# A helical minibinder against a Catellatospora ATPase domain

An arginine on one of the target's helices offered a binder both a positive charge to pair with and a long stem to lean against. Around it lay small hydrophobic patches, other charged side chains and a glycine-rich loop. The target was a histidine kinase/HSP90-like ATPase domain-containing protein from Catellatospora, and the binder was a 65-residue minibinder that met it with two helices. All structures and binding outcomes here came from computation, and none was measured.

Target sequence: MLTKPFVPPPSGVPVLVFDAAGDLGRVRTFVCECAQSVGLSAERLPALRVAISEIATNVLRHTSEGGAVRVWSENGALISEVTDTGTFEPPGCCTESPGGWGLGIVEEVCDRVDLYSRPGVNVWRLVLDLNASAVDA

Starting binder: SREANAKLLRMLMGRNKELEDFYERKVREGASKEEVDFELALVKNEIQLMKEVIPLIEESIKANQ

Structure prediction before any mutation:
């Protein structure tokens, strides 16, 4: 977890707001379409779909206000940012639940995962390098 | 690579089984009050996600045989 806030997203980046489980399909489609438009290889889209869905599901599990997802590219990487205003609490013990596996999958599929969190503000950034086709090797 | 995709597939398959077992159990128990309806909606959506993604990963693995 980061101790300093991120540099804000560029103005005008695509954004989608979500606040219910029924929005999650649209979140996945939105992120993947934005990723395609900036050149993420199609072979990485299924994994991105999983990663963004796990983060967005976590947002809905922790706040009824929902959140927002923003997508852009910078410095040769796709940035998917998910923000919410809830209070983030780490999972408790090692007891797993239907929602308990998501971070492991997100870390497996993303080149970097960053979280900035303070009371009333949570910001996730999922980073996928656009030229990282060899990352699987 | 084939190994990375195989690892991801195993993680997703395990996740999917866990979600389906949880969903079936909660539906069977009839505990669909407010406290469970929210969780079931999230779980149902995650199951749909797995239905979308697992076949695509499986196809990727076969294409690299």
């Amino acid at each position: 977890m980061l101790t300093k806030p991120f540099v804000p997203p560029p103005s005008g980046v695509p954004v989608l707001v979500f606040d219910a489980a029924g929005d999650l399909g649209r979140v996945r489609t939105f992120v993947c379409e934005c990723a395609q438009s900036v050149g993420l290889s199609a072979e990485r889209l299924p994994a991105l779909r999983v990663a963004i869905s796990e983060i967005a599901t976590n947002v809905l599990r922790h706040t009824s206000e929902g959140g927002a997802v923003r997508v852009w590219s910078e410095n040769g990487a796709l940035i998917s940012e998910v923000t919410d205003t809830g209070t983030f609490e780490p999972p408790g013990c090692c007891t797993e639940s239907p929602g308990g596996w998501g971070l492991g999958i997100v870390e497996e599929v993303c080149d970097r995962v960053d979280l900035y969190s303070r009371p009333g503000v949570n910001v996730w950034r999922l980073v996928l390098d656009l030229n990282a086709s060899a990352v699987d090797a | 690579s084939r190994e990375a995709n195989a690892k991801l597939l195993r993680m997703l398959m395990g996740r999917n089984k866990e979600l389906e077992d949880f969903y079936e159990r909660k539906v069977r128990e009839g505990a669909s009050k407010e406290e469970v309806d929210f969780e079931l909606a999230l779980v149902k959506n995650e199951i749909q996600l797995m239905k979308e993604v697992i076949p695509l990963i499986e196809e990727s693995i076969k294409a690299n045989q």

## The middle of the site and its flanks

The first design combined R15W and L42Q and was predicted to bind more weakly than the starting binder. On binder helix 1, R15 had formed a salt bridge with target E54, hydrogen-bonded to the P98 backbone and touched W101. On helix 2, L42 had rested against target A21, T57, L60 and R61. No reliable pose emerged, so the loss of charge could not be separated from the loss of a hydrophobic side chain.

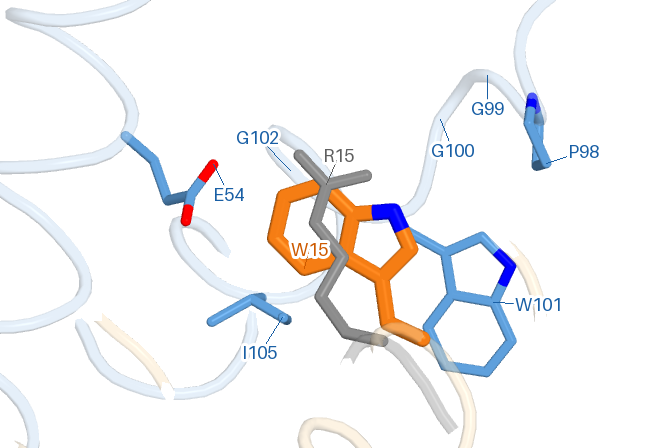
R15W near target E54 and the P98 to G102 stretch, with the old side chain gray, the new one orange and target residues blue. Here and below, any dashes link polar atoms that lie close in one sampled model; the text counts only contacts that most of the models share.

With K7S and L49T, predicted affinity fell. Serine gave up the salt bridge from binder K7 to target E108 on the flank. Threonine kept the leucine's contacts with target R28, R49 and V50 and added hydrogen bonds to R28 and S53, but these did not rescue the pair.

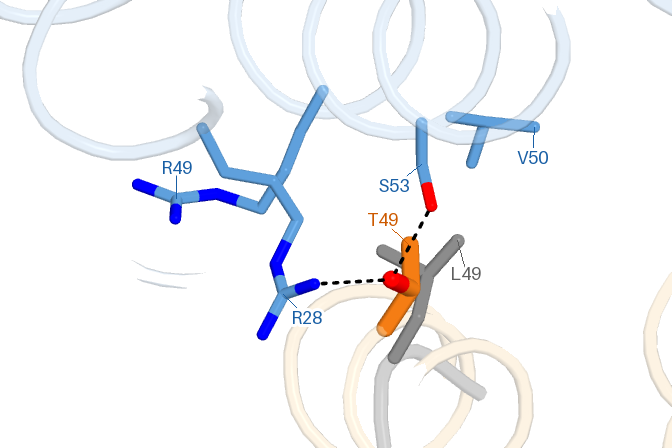
L49T among target R28, R49, V50 and S53.

N45V together with V53Y was predicted to weaken binding. Binder N45 had hydrogen-bonded to target R28 and the A21 backbone, while V53 had nestled against P46, R49 and V50. Valine cannot make those side-chain bonds and tyrosine may have been too bulky, but the complex could not be modelled well enough to tell.

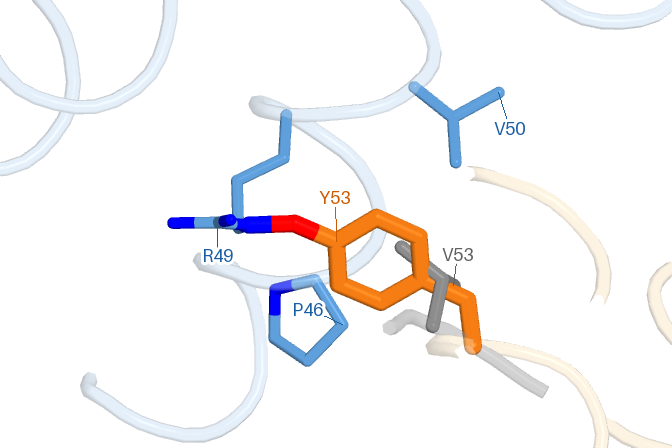
V53Y beside target P46, R49 and V50.

## The charges around target R61 and E54

E39R alone lowered predicted affinity. Binder E39 had paired with target R61, and the replacement put a positive charge there instead, making repulsion a likely cause. Binder M11 also lost touch with target E108.

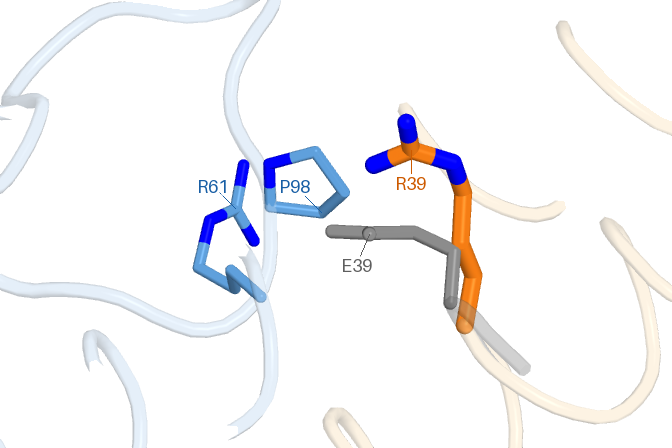
E39R near target R61 and P98.

A design carrying R15E and L49F was predicted to bind more weakly. Binder E15 now faced the like charge of target E54, where arginine had made a salt bridge. F49 kept the leucine's partners and reached S53, but binder E52 lost its bridge to target R49. The charge reversal was a plausible culprit, though it was not tested alone.

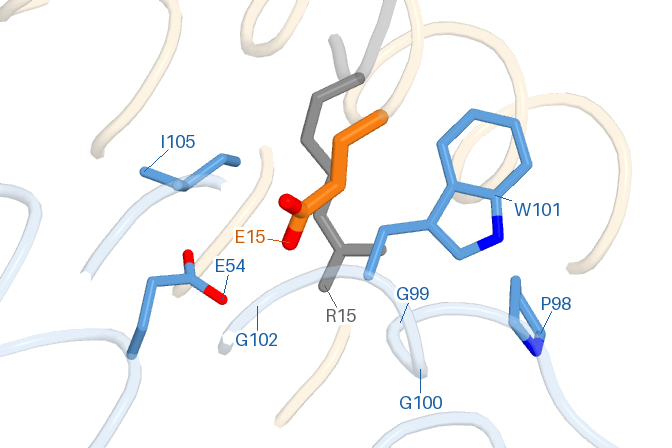
R15E with target E54, I105 and the P98 to G102 stretch.

## Along binder helix 1

L8H left predicted affinity about where it was, and the starting binder remained the best design so far. L8 had touched target V109, whereas histidine found no lasting partner. The pose shifted: binder K7 and M11 let go of target E108 and I105, while L9 met W101 and N16 hydrogen-bonded to the G99 backbone. The new contacts may have offset the losses.

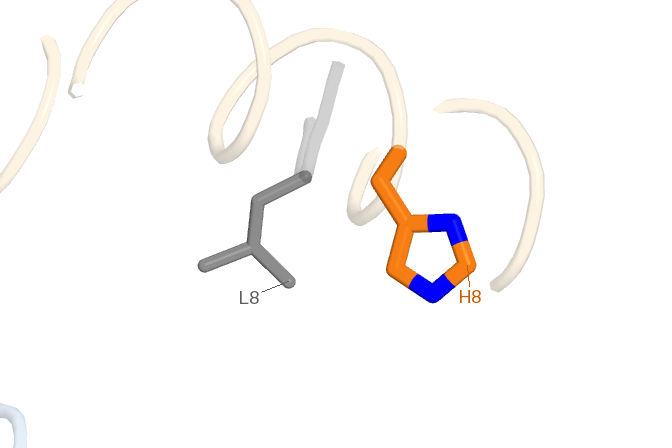
L8H, with the old binder overlaid on the new pose and no target residue near enough to draw.

With E18R and F22R, predicted affinity rose sharply, and this became the best design so far. Binder E18 had only grazed target W101, and R18 held no consistent contact. Position 22 moved from target P98 to lie against R61, despite their matching charges. The binder settled differently, bringing its L8 onto target P46 and V50, parting L42 from L60, and taking its E46 away from the like-charged E54.

The gain may have come from this new seating, or from a more positive helix near target E54. The new arginines' own contacts did not explain it, and neither could be credited alone. Both were carried forward.

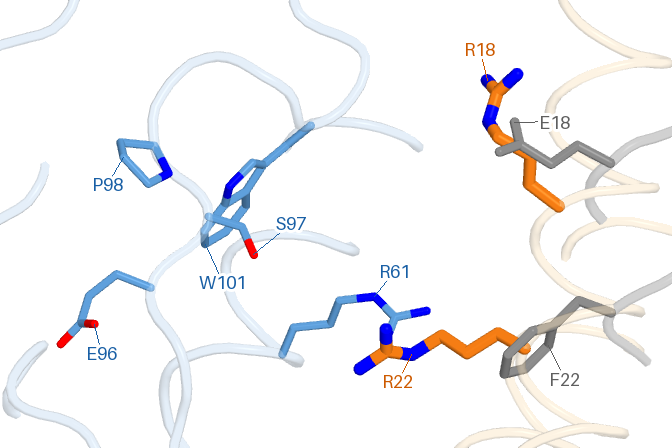
F22R and E18R with target R61, E96, S97, P98 and W101.

## Facing target R28

L49E was predicted to bind more weakly than the best design so far. Glutamate made a salt bridge with target R28 and a hydrogen bond to S53, but abandoned the leucine's contacts with R49 and V50. This suggested that a close nonpolar fit was worth more here than added polar bonds, which carry the cost of stripping water from both partners.

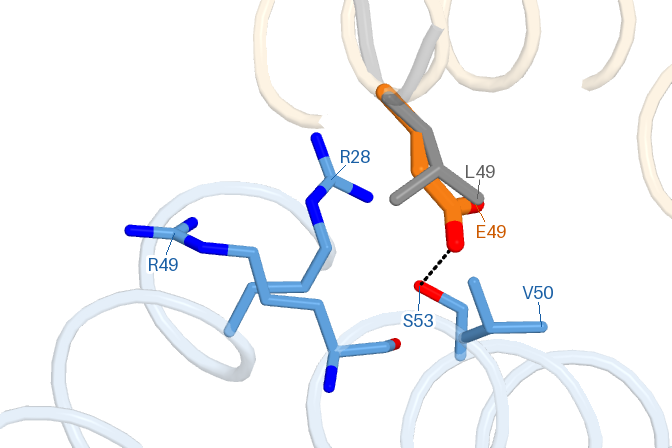
L49E with target R28, R49, V50 and S53.

Predicted affinity also fell with R15K and N45R. Lysine preserved the salt bridge to target E54. Binder R45 reached target A21 and G22 and still touched L24, but lost the asparagine's hydrogen bond to R28. A positive side chain probably suited that neighborhood poorly, although the lysine could have contributed.

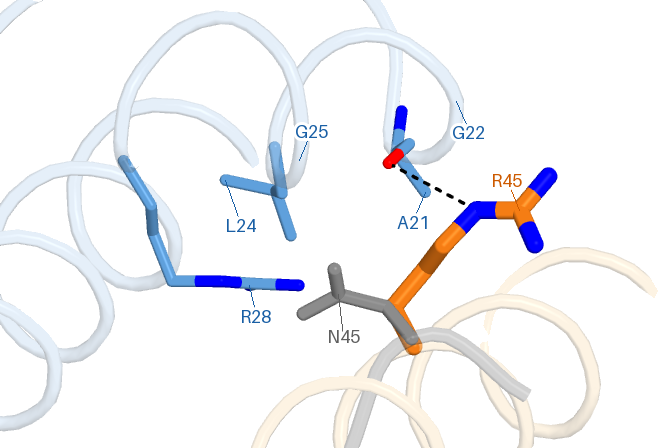
N45R near target A21, G22, L24, G25 and R28.

N45D was predicted to bind more tightly and joined the two arginines in the best design so far. Aspartate, nearly the same shape as asparagine, stayed against target L24 and turned the hydrogen bond with R28 into a salt bridge. Elsewhere, binder R18 now paired with target E54, R15 touched S53 and E52 leaned on R28, while L12 left V50. Adding charge without adding bulk seemed the simplest explanation.

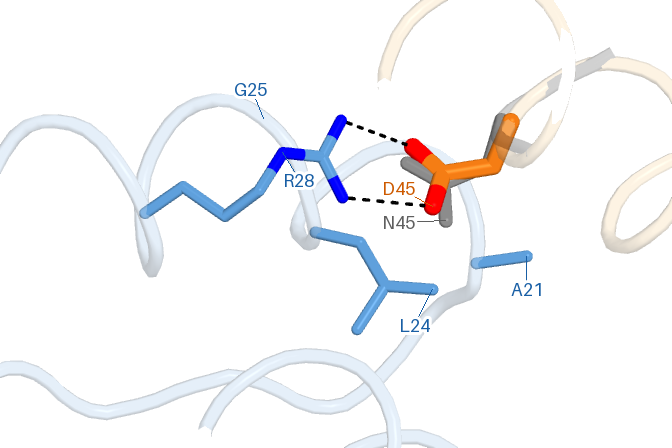
N45D near target A21, L24, G25 and R28.

## Toward the ends of binder helix 2

E39D made little difference to predicted affinity and was not kept. The shorter acid no longer held the salt bridge with target R61. That bridge therefore seemed dispensable in this design, and the earlier penalty for E39R looked more like repulsion than a missing bond.

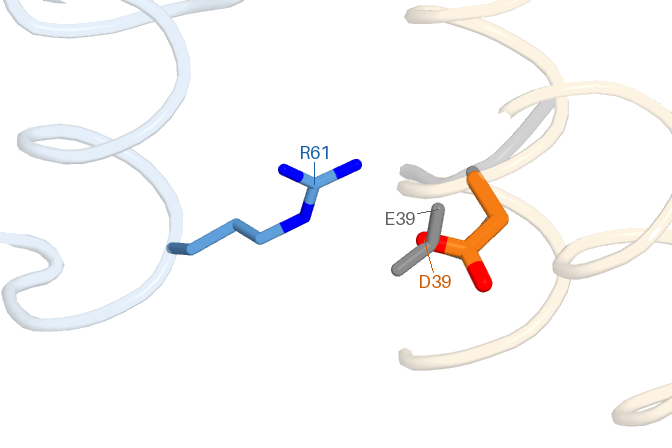
E39D beside target R61.

The pairing of L49M and L56D was predicted to bind more weakly. Methionine touched target R28, V50 and S53 but, unlike leucine, missed R49. Binder D56 stayed against target P46, as L56 had, and gained a salt bridge with R49. Even so, the pair did worse in the model, and the contacts did not show which replacement was responsible.

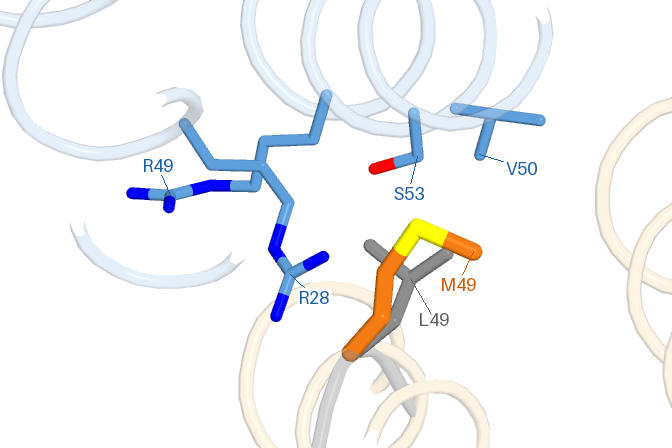
L49M among target R28, R49, V50 and S53.

When L56D was combined with S60V, predicted affinity fell again. This time the aspartate lost target P46 and held no other partner, while binder position 60 stayed clear of the target as either serine or valine. L56D was common to both designs, hinting that P46 preferred a nonpolar neighbor, though this replacement was never isolated.

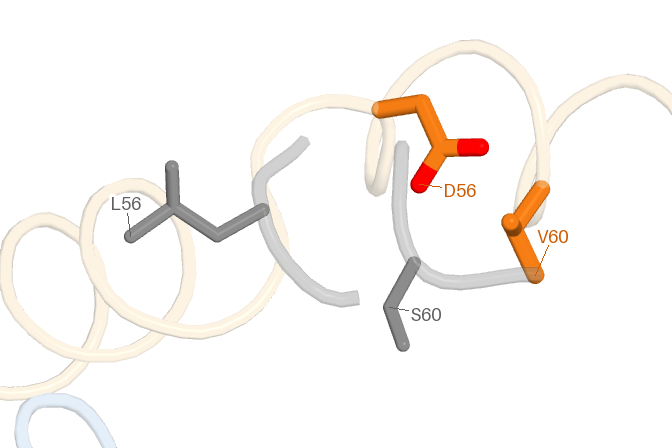
L56D and S60V, with the old binder overlaid on the new pose and no target residue close enough to show.

## Target L60, R28 and D136

G14K with F38M left predicted affinity essentially unchanged, and neither was carried forward. Binder position 14 had no regular partner before or after. Methionine kept the phenylalanine's contact with target R61 but lost L60, suggesting some tolerance at this edge, unless the lysine compensated.

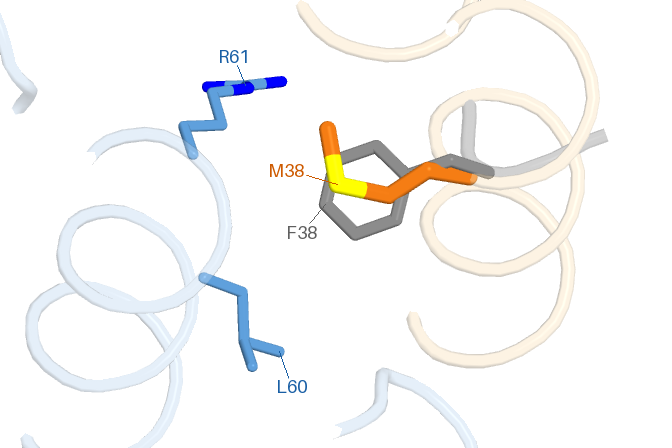
F38M next to target L60 and R61.

D45E was predicted to bind more weakly. Glutamate had the same charge and one more methylene group. It touched target A21 and L24 but lost the salt bridge to R28, and binder E52 no longer leaned on that arginine. Charge alone was apparently insufficient: the carboxylate also had to sit at the right distance.

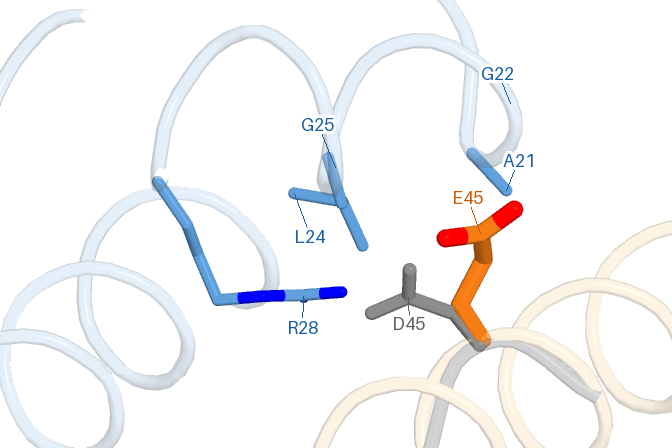
D45E near target A21, G22, L24, G25 and R28.

E3D was predicted to bind about as tightly as the best design so far and was not retained. Binder E3, near the start of helix 1, had made no persistent contact, and aspartate only brushed target D136, consistent with a position outside the working interface.

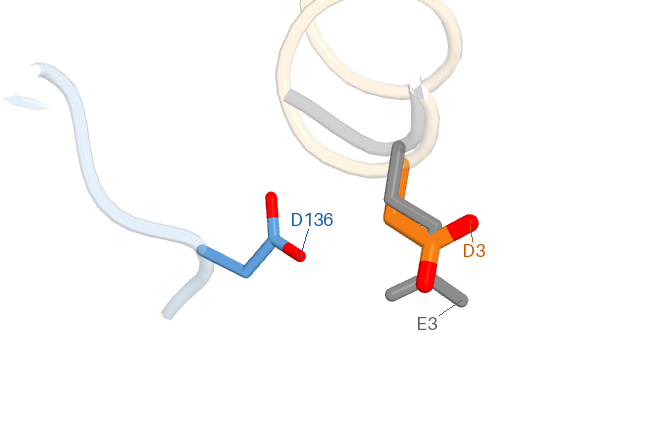
E3D near target D136.

## What this target wanted from a binder

The best design overall carried E18R, F22R and N45D. It had a confidently modelled interface and was predicted to bind far more tightly than the starting binder.

Final binder: SREANAKLLRMLMGRNKRLEDRYERKVREGASKEEVDFELALVKDEIQLMKEVIPLIEESIKANQ

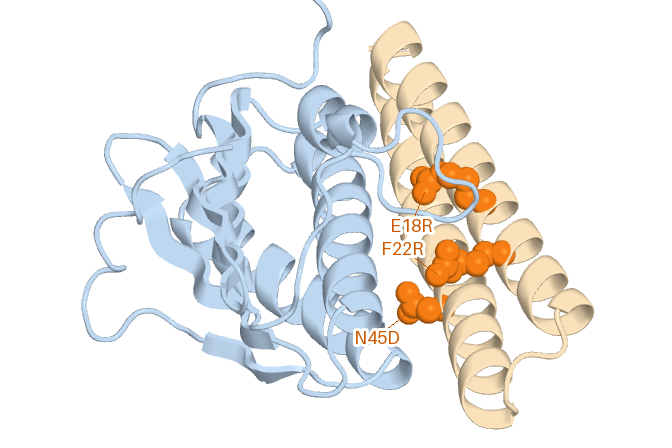
The whole final complex, with the target pale blue, the binder pale orange and the side chains that differ from the start as orange spheres.

The predictions favored a short acid at binder position 45, facing target R28. Aspartate did better than either asparagine or glutamate, the clearest lesson from single replacements. Binder E52, never varied, also bridged to target R28 and R49.

On helix 1, the predictions favored positive side chains. Binder R15 and R18 both paired with target E54 in the final model, where R15 also hydrogen-bonded to T57 and the S53 backbone, and R18 to the G100 backbone. K7 paired with target E108, and R22 lay against R61. Support for each of these came only from combined replacements.

Nonpolar side chains carried the rest of the modelled interface: binder L8 on target P46, A47 and V50, M11 on I105 and E108, L42 on A21 and T57, L49 on R28 and R49, and V53 and L56 on P46. Every design that replaced L49 had lower predicted affinity, though only glutamate was tried alone. Positions 3, 14 and 38 appeared more forgiving.

The predictions argued against arginine at binder position 39, a longer acid at 45 and an acid at 49. Less directly, they disfavored removing the positive charge at 15 or putting an acid at 56. A new salt bridge was favored where it preserved the existing fit, and disfavored where it displaced a well-seated leucine.